# Editing a nanobody against a bacterial corrinoid adenosyltransferase

The nanobody covers a surface of corrinoid adenosyltransferase built mostly from loops, where exposed aromatic side chains lie among charged ones. All structures and binding outcomes here are computed estimates, untested by experiment.

Target sequence: MIKGLIQVYTGGGKGKTTAALGLALRAVGRNMKVLIVQFMKKWDYGELHSVKLIPNITLETFGTKEFVYKGKAKKIDYEEAKNAFSFGIEGMQSGDYDIVIFDELNMALYYELLDLKEVVEKLKRKPDNVEVVITGRRAPEEIIEIADLVTEMKEIKHPYQKGIEARRGIEY

Starting binder: QLQLVESGGGLVQAGGSLRLSCTASGSTDYMGWFRQGPGKEREFVAVISWDGGITYYVDSVKGRFTISRDNAKNTLYLQMNSLKSEDTAVYYCAALDELGYFVEYWGKGTRVTVSS

Here is the predicted structure of the unmutated complex.
Amino acid sequence: MIKGLIQVYTGGGKGKTTAALGLALRAVGRNMKVLIVQFMKKWDYGELHSVKLIPNITLETFGTKEFVYKGKAKKIDYEEAKNAFSFGIEGMQSGDYDIVIFDELNMALYYELLDLKEVVEKLKRKPDNVEVVITGRRAPEEIIEIADLVTEMKEIKHPYQKGIEARRGIEY
Amino acid sequence: QLQLVESGGGLVQAGGSLRLSCTASGSTDYMGWFRQGPGKEREFVAVISWDGGITYYVDSVKGRFTISRDNAKNTLYLQMNSLKSEDTAVYYCAALDELGYFVEYWGKGTRVTVSS
């Protein structure tokens, strides 16, 4: 029996979602099943297309196409975040997945789209044999406290000063 | 805490061009332009990622407006070409979060009036 842990990928540098996707890729190579739940996604990212090629990865995205003014989130924004989290927790408890990835959950918590205490309580009920991965730039202290591994992605250098546009398949 | 200061607004004839600038007091993630026409709610115009690589425009300005930024100067630009009377609005610079989902800071706005 493999004991599942809680991992957190946080910080301002690039690589948080990509690291979680890399973990998923490794895991399905060992016949593991992975659920990926994405919060607050508007754009057509490459992973939305690649997971269709991989039968043991289930990916669901949530969020609205409208921009949210700070302190002015609409009812639908809260509902989308709640639906995303409930979907991930149901998957975590289902016995169907070895790994559940809550992509950008940290930011949904930072913007108060979810009740932090409730989220922490539900994550603590993780089955022993399920790995949970949580990503987002601004991990709350309470999320860090329940984690077994926390990795901070720190930006040191970036090509944006050279006028290089985001490249399809690399940045999105 | 982060301050955004717009400039470049003014009166311009229909079919003309105008360039807006916005200087930020510090580093930013996604930045964008929003506008509020007379009697209307503030609406999205254009957004650009912090590395300049992702841009997105509301359909009504596609092909006419170009968003760009110069991170060395902490400055966001909006080049507005082929201006129409419906482009008349107060234009607001915005700093958004890392995902381009939340607007975290607003500028005070600069007025653009397009006359026939």

Numbering is sequential along each chain, not by an antibody scheme. Every edit is made in the binder, and each candidate is compared with its parent, the best design so far.

## Y101→L and F102→V

Binder Y101 hydrogen-bonds to target T64 and D77, while F102 rests against target M40, V68, Y111 and L113. The paired edits appear inconsequential for predicted binding, and the parent stays.

L101 keeps a backbone bond to target V68 but cannot make tyrosine's side-chain hydrogen bonds. V102 meets target V68, K70 and Y111. The two edits could be neutral or could offset each other.

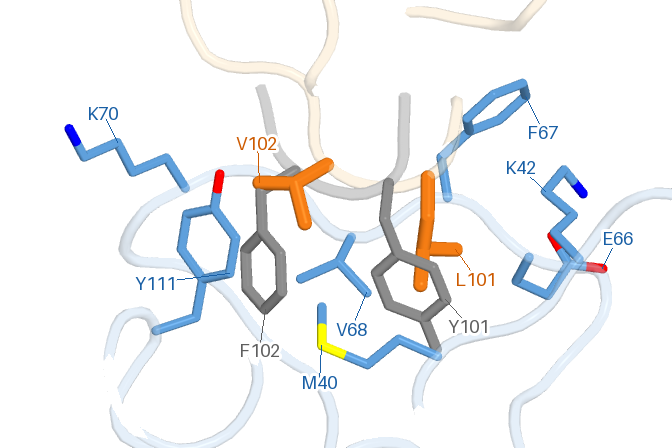
Y101→L and F102→V near target M40, V68 and Y111, with old side chains gray, new ones orange and target residues blue. Here and below, any dashes link polar atoms that lie close in one sampled model; the text goes by what most predictions agree on, which may be fewer bonds.

## D29→E and Y101→S

Binder D29 forms a salt bridge with target R137, and Y101 lies against target M40, K42 and V68. Once edited, the binder is expected to grip more loosely than the parent.

No reliable placement emerges. Serine probably sacrifices the ring's packing, though either edit could be responsible.

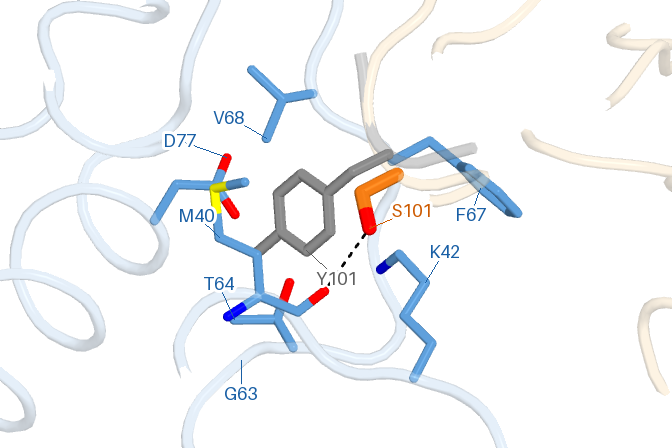
Y101→S near target M40, K42, T64 and D77.

## F102→V

This edit alone removes the ring touching target M40 and L113. The variant is predicted to bind more strongly and becomes the parent.

Valine retains target V68 and Y111 and adds K70, while binder Y101 loses two hydrogen bonds. A compact, branched side chain may fit this loop better. The result also suggests that Y101→L cancels this benefit in the earlier pair.

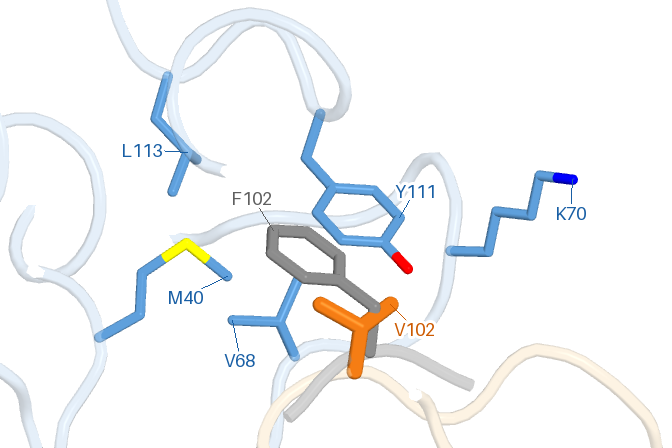
F102→V among target M40, V68, K70, Y111 and L113.

## D29→S, G53→T and Y101→W

Binder D29 pairs with target R137, G53 grazes target A166 and Y172, and Y101 bonds to the backbone of target T64. With these edits, modelled engagement is far worse than the parent's.

The binding geometry is uncertain. Lost charge pairing or crowding by the larger residues could contribute.

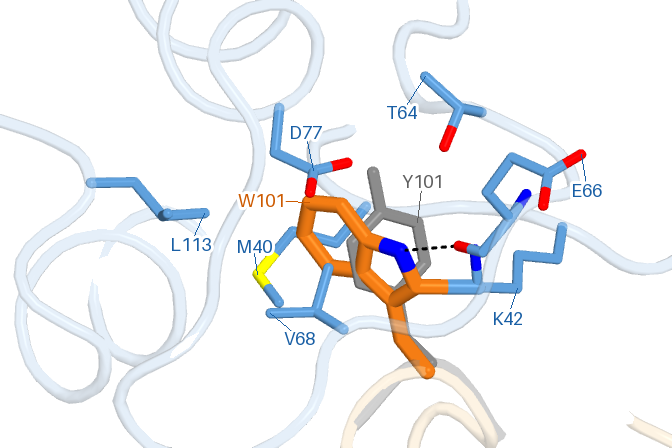
Y101→W near target M40, K42, T64 and V68.

## V102→Y, V103→F and E104→A

Binder V102 and E104 contact target Y111, while V103 makes backbone hydrogen bonds with target V68 and K70. The computed verdict on binding: greatly worsened.

The complex cannot be modelled confidently. Two added rings may disturb the backbone pairing, and alanine cannot supply glutamate's hydrogen bond.

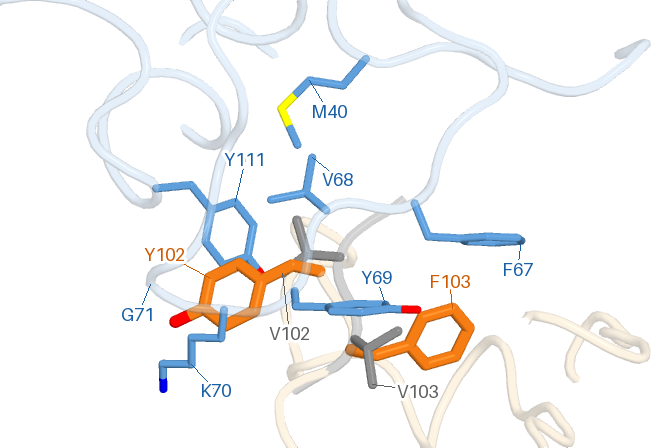
V102→Y and V103→F, laid onto the earlier design's pose, near target V68, Y69, K70 and Y111.

## W50→T and G100→F

Binder W50 leans on target H158 and Y160, and G100 brushes target K42, W43 and F67. These edits are predicted to make the binder less potent than the parent.

T50 scarcely reaches target Y160. F100 contacts target W43 and F67, but binder Y30, V47 and I54 all lose their packing against that tryptophan. The new ring may displace them, although the lost bulk at 50 could also matter.

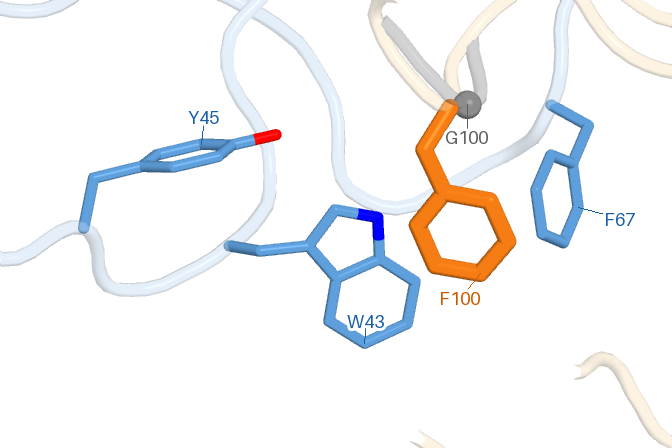
G100→F beside target W43, Y45 and F67.

## D29→S, V47→L and D97→W

Binder D29 pairs with target R137, V47 touches target W43 and F67, and D97 meets target Y111. The combination appears highly detrimental to predicted binding.

No dependable structure shows why. Removing two acids while adding bulk may upset both charge and shape complementarity.

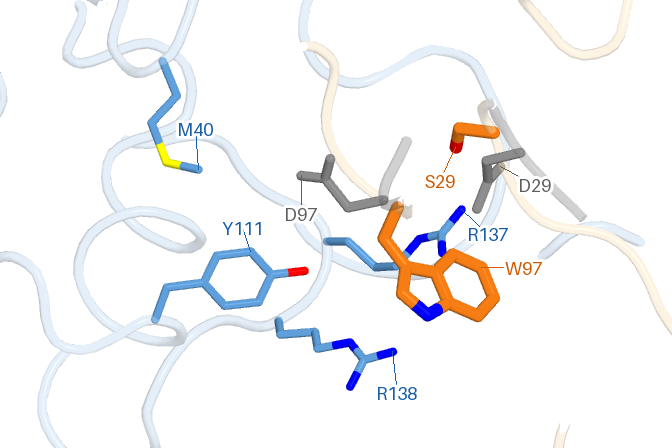
D97→W and D29→S, laid onto the earlier design's pose, near target Y111 and R137.

## D29→E and V102→F

Binder D29 bridges to target R137, and V102 sits against target V68, K70 and Y111. With both edits, the binder is expected to hold far more loosely than the parent.

F102 recovers its original contacts, while E29 pairs with target K14 instead. Reversing the valine edit probably explains part of the loss, and its size suggests that the longer acid also costs something.

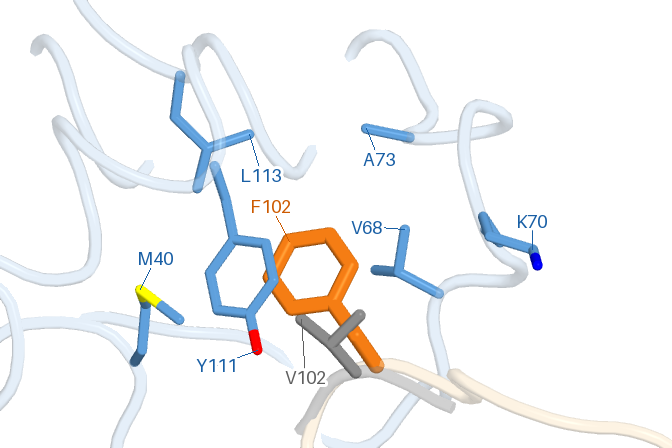
V102→F among target M40, V68, Y111 and L113.

## Y101→R

Binder Y101 nestles against target M40, K42, G63 and V68. The arginine variant is predicted to show weaker binding than the parent.

R101 keeps those contacts, adding a salt bridge to target D77 and further hydrogen bonds, so contacts do not explain the loss. Desolvating and ordering a flexible, charged side chain may cost more than the bonds repay.

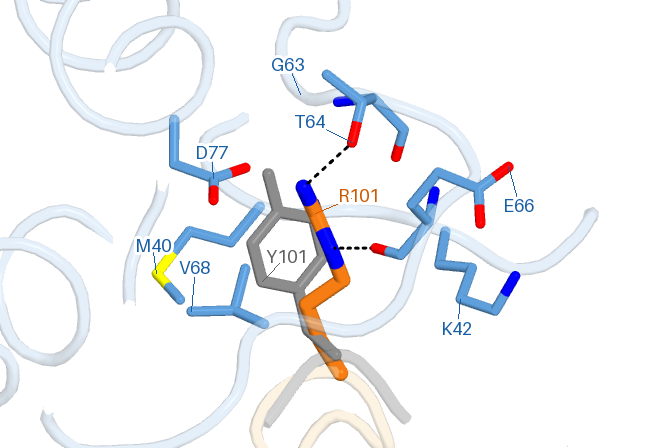
Y101→R near target K42, T64, E66 and D77.

## I54→V

Binder I54 touches target W43 and Y45. With valine in place, modelled engagement roughly matches that of the parent, which is retained.

V54 contacts target Y172 instead, and binder W50 shifts from target Y160 toward E155. Gains and losses plausibly balance.

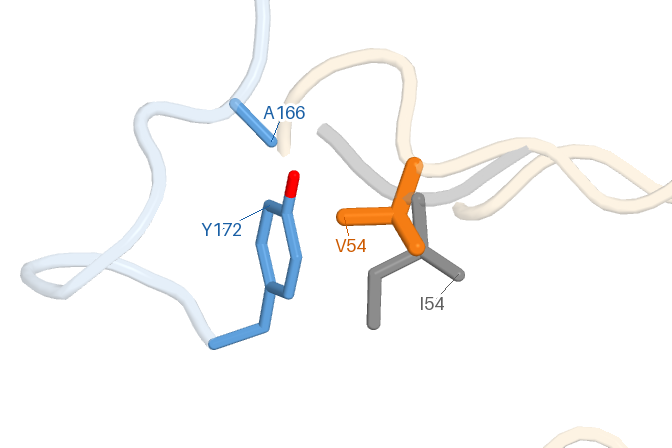
I54→V near target A166 and Y172, with the old binder laid onto the new pose.

## Y30→W and W50→K

Binder Y30 touches target W43 and hydrogen-bonds to target Y45, while W50 rests on target H158 and Y160. The computed verdict on binding: improved. Both edits carry forward.

W30 lies against target W43, and K50 forms a salt bridge with target E155 despite the nearby positive charge of target R137. Binder G53 and G100 gain backbone hydrogen bonds. The broader ring, the new charge pair or both may help.

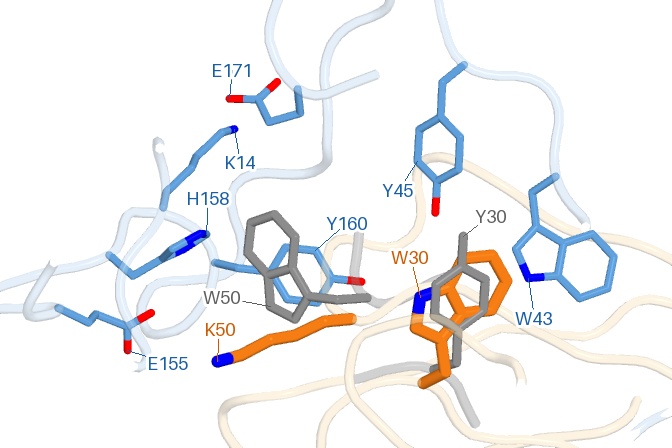
W50→K and Y30→W near target W43, Y45, E155 and Y160.

## S49→N, I54→F and L96→I

Binder S49 has no stable target partner, I54 now touches target Y45 and Y172, and L96 meets target F67. The edits are predicted to render the binder more potent, and this candidate becomes the parent.

N49 hydrogen-bonds to target Y45, F54 covers target W43 and Y45, and I96 keeps target F67. Fuller coverage of the aromatic patch is a plausible cause, but no edit is isolated.

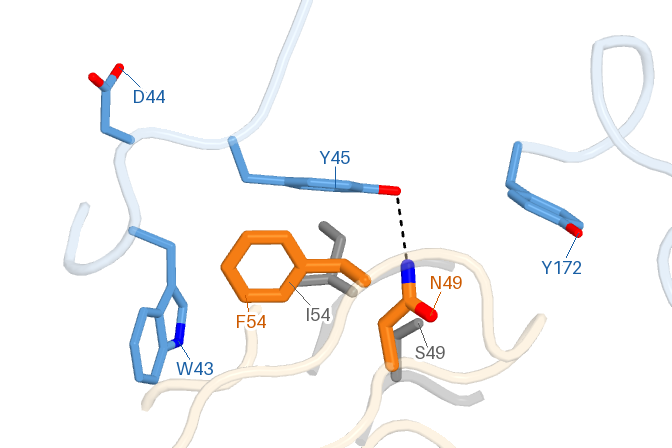
I54→F and S49→N beside target W43 and Y45.

## V47→T and G100→F

Binder V47 touches target W43, to which the backbone of G100 hydrogen-bonds. This pair appears severely detrimental to predicted binding.

The binder finds no convincing placement. Threonine brings polarity to a hydrophobic contact, and phenylalanine may not fit where glycine does.

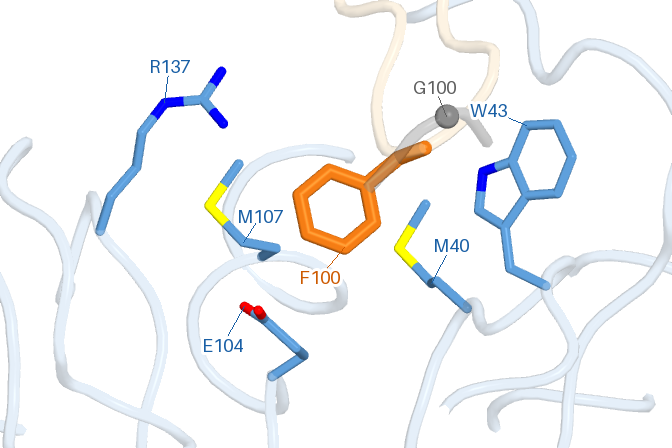
G100→F near target M40, W43, M107 and R137.

## D51→I, G53→Y and V103→W

Binder D51 contacts target A166 and E171, G53 skims target Y172, and V103 lies on target F67 and Y69. After these edits, the expected grip is much looser than the parent's.

The new contacts are uncertain. Added bulk may obstruct either patch.

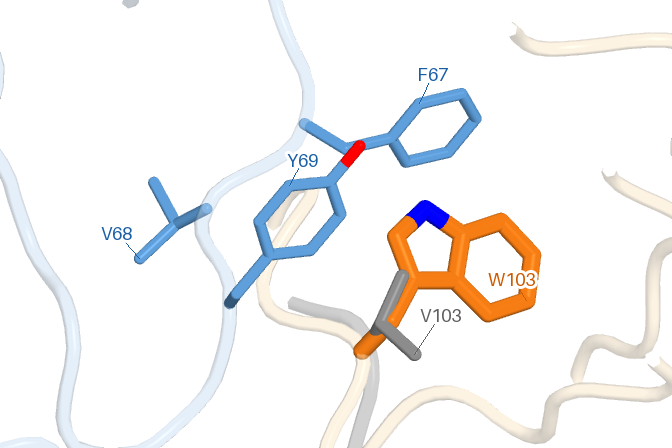
V103→W, laid onto the earlier design's pose, beside target F67, V68 and Y69.

## E104→P

Binder E104 lies against target K70 and Y111, hydrogen-bonding to the latter. The proline variant is predicted to bind far more weakly than the parent.

P104 hardly reaches target K70, and binder V102 loses that lysine too. A new hydrogen bond from binder D97 to target Y111 evidently fails to compensate. Besides removing glutamate's contacts, proline's constrained backbone may distort the loop.

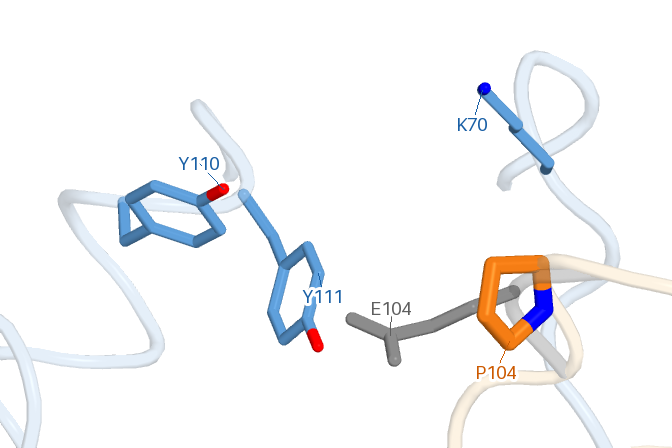
E104→P near target K70, Y110 and Y111.

## D51→L, F54→K and G100→F

Binder D51 meets target A166 and E171, while F54 and G100 both contact target W43. With these edits in place, the target is engaged far worse in the model.

L51 moves to the region of target Y160, K54 leaves the aromatic patch, and F100 meets target F67. Binder D29 loses its salt bridge, and W30 and V47 lose target W43, suggesting a broad shift of the interface.

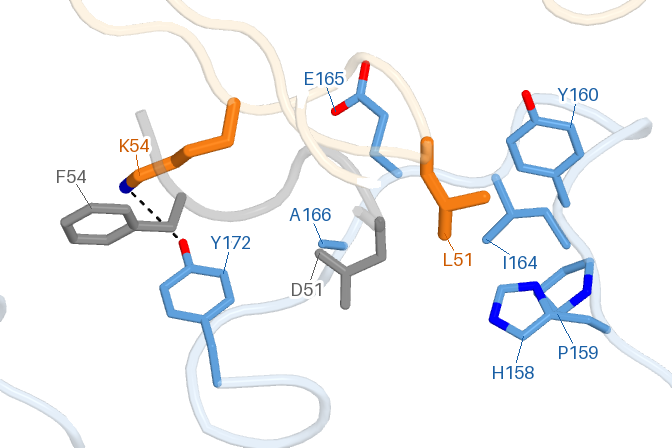
D51→L and F54→K near target P159, Y160, I164 and Y172.

## G53→Y, L99→W and G100→R

Binder G53 lightly touches target Y172, L99 fits against target M40, E104 and M107, and G100 bonds to target W43. The computed verdict on binding: much worsened, so the parent stays.

No trustworthy arrangement emerges. All three edits add volume, making crowding a reasonable guess.

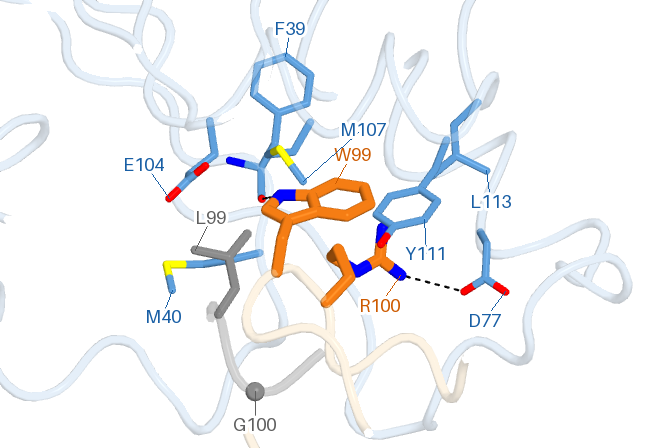
L99→W and G100→R near target M40, E104, M107 and Y111.

## The resulting design

The best design carries Y30→W, S49→N, W50→K, I54→F, L96→I and F102→V, and is predicted to bind far better than the starting nanobody, with a confidently modelled interface.

Final binder: QLQLVESGGGLVQAGGSLRLSCTASGSTDWMGWFRQGPGKEREFVAVINKDGGFTYYVDSVKGRFTISRDNAKNTLYLQMNSLKSEDTAVYYCAAIDELGYVVEYWGKGTRVTVSS

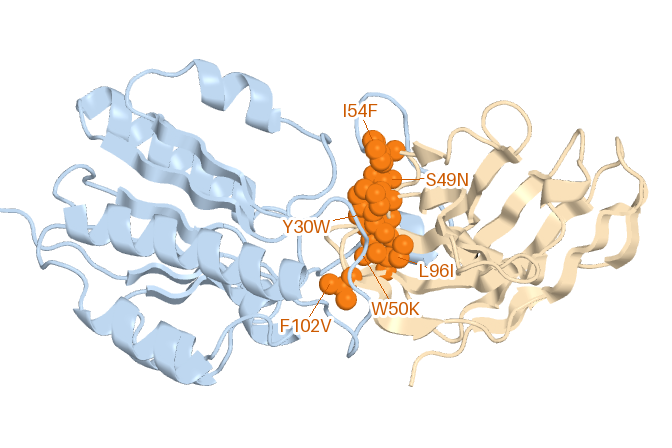
The final complex, with the target pale blue, the binder pale orange and side chains that differ from the start as orange spheres.

## What this target wants

The predictions favor covering two aromatic patches. Around target W43 and Y45, they favor binder rings at 30 and 54, valine at 47 and a hydrogen-bonding asparagine at 49, though these are assessed only in combination. Target F67 and Y69 take hydrophobic partners at binder 34, 44, 96, 103 and 106.

In the binder's long loop, backbone bonds from 101 and 103 hold the target's V68–K70 segment. The preferred residues are leucine at 99, glycine at 100, tyrosine at 101, compact valines at 102 and 103, and glutamate at 104. The favored charge pattern sets binder D29 and E98 against target R137, and binder K50 against target E155.

The predictions argue against proline at binder 104, arginine at 101 and phenylalanine at 102. Candidates that replace binder D29 or enlarge G53, G100 or V103 also consistently fare worse, although always with accompanying edits.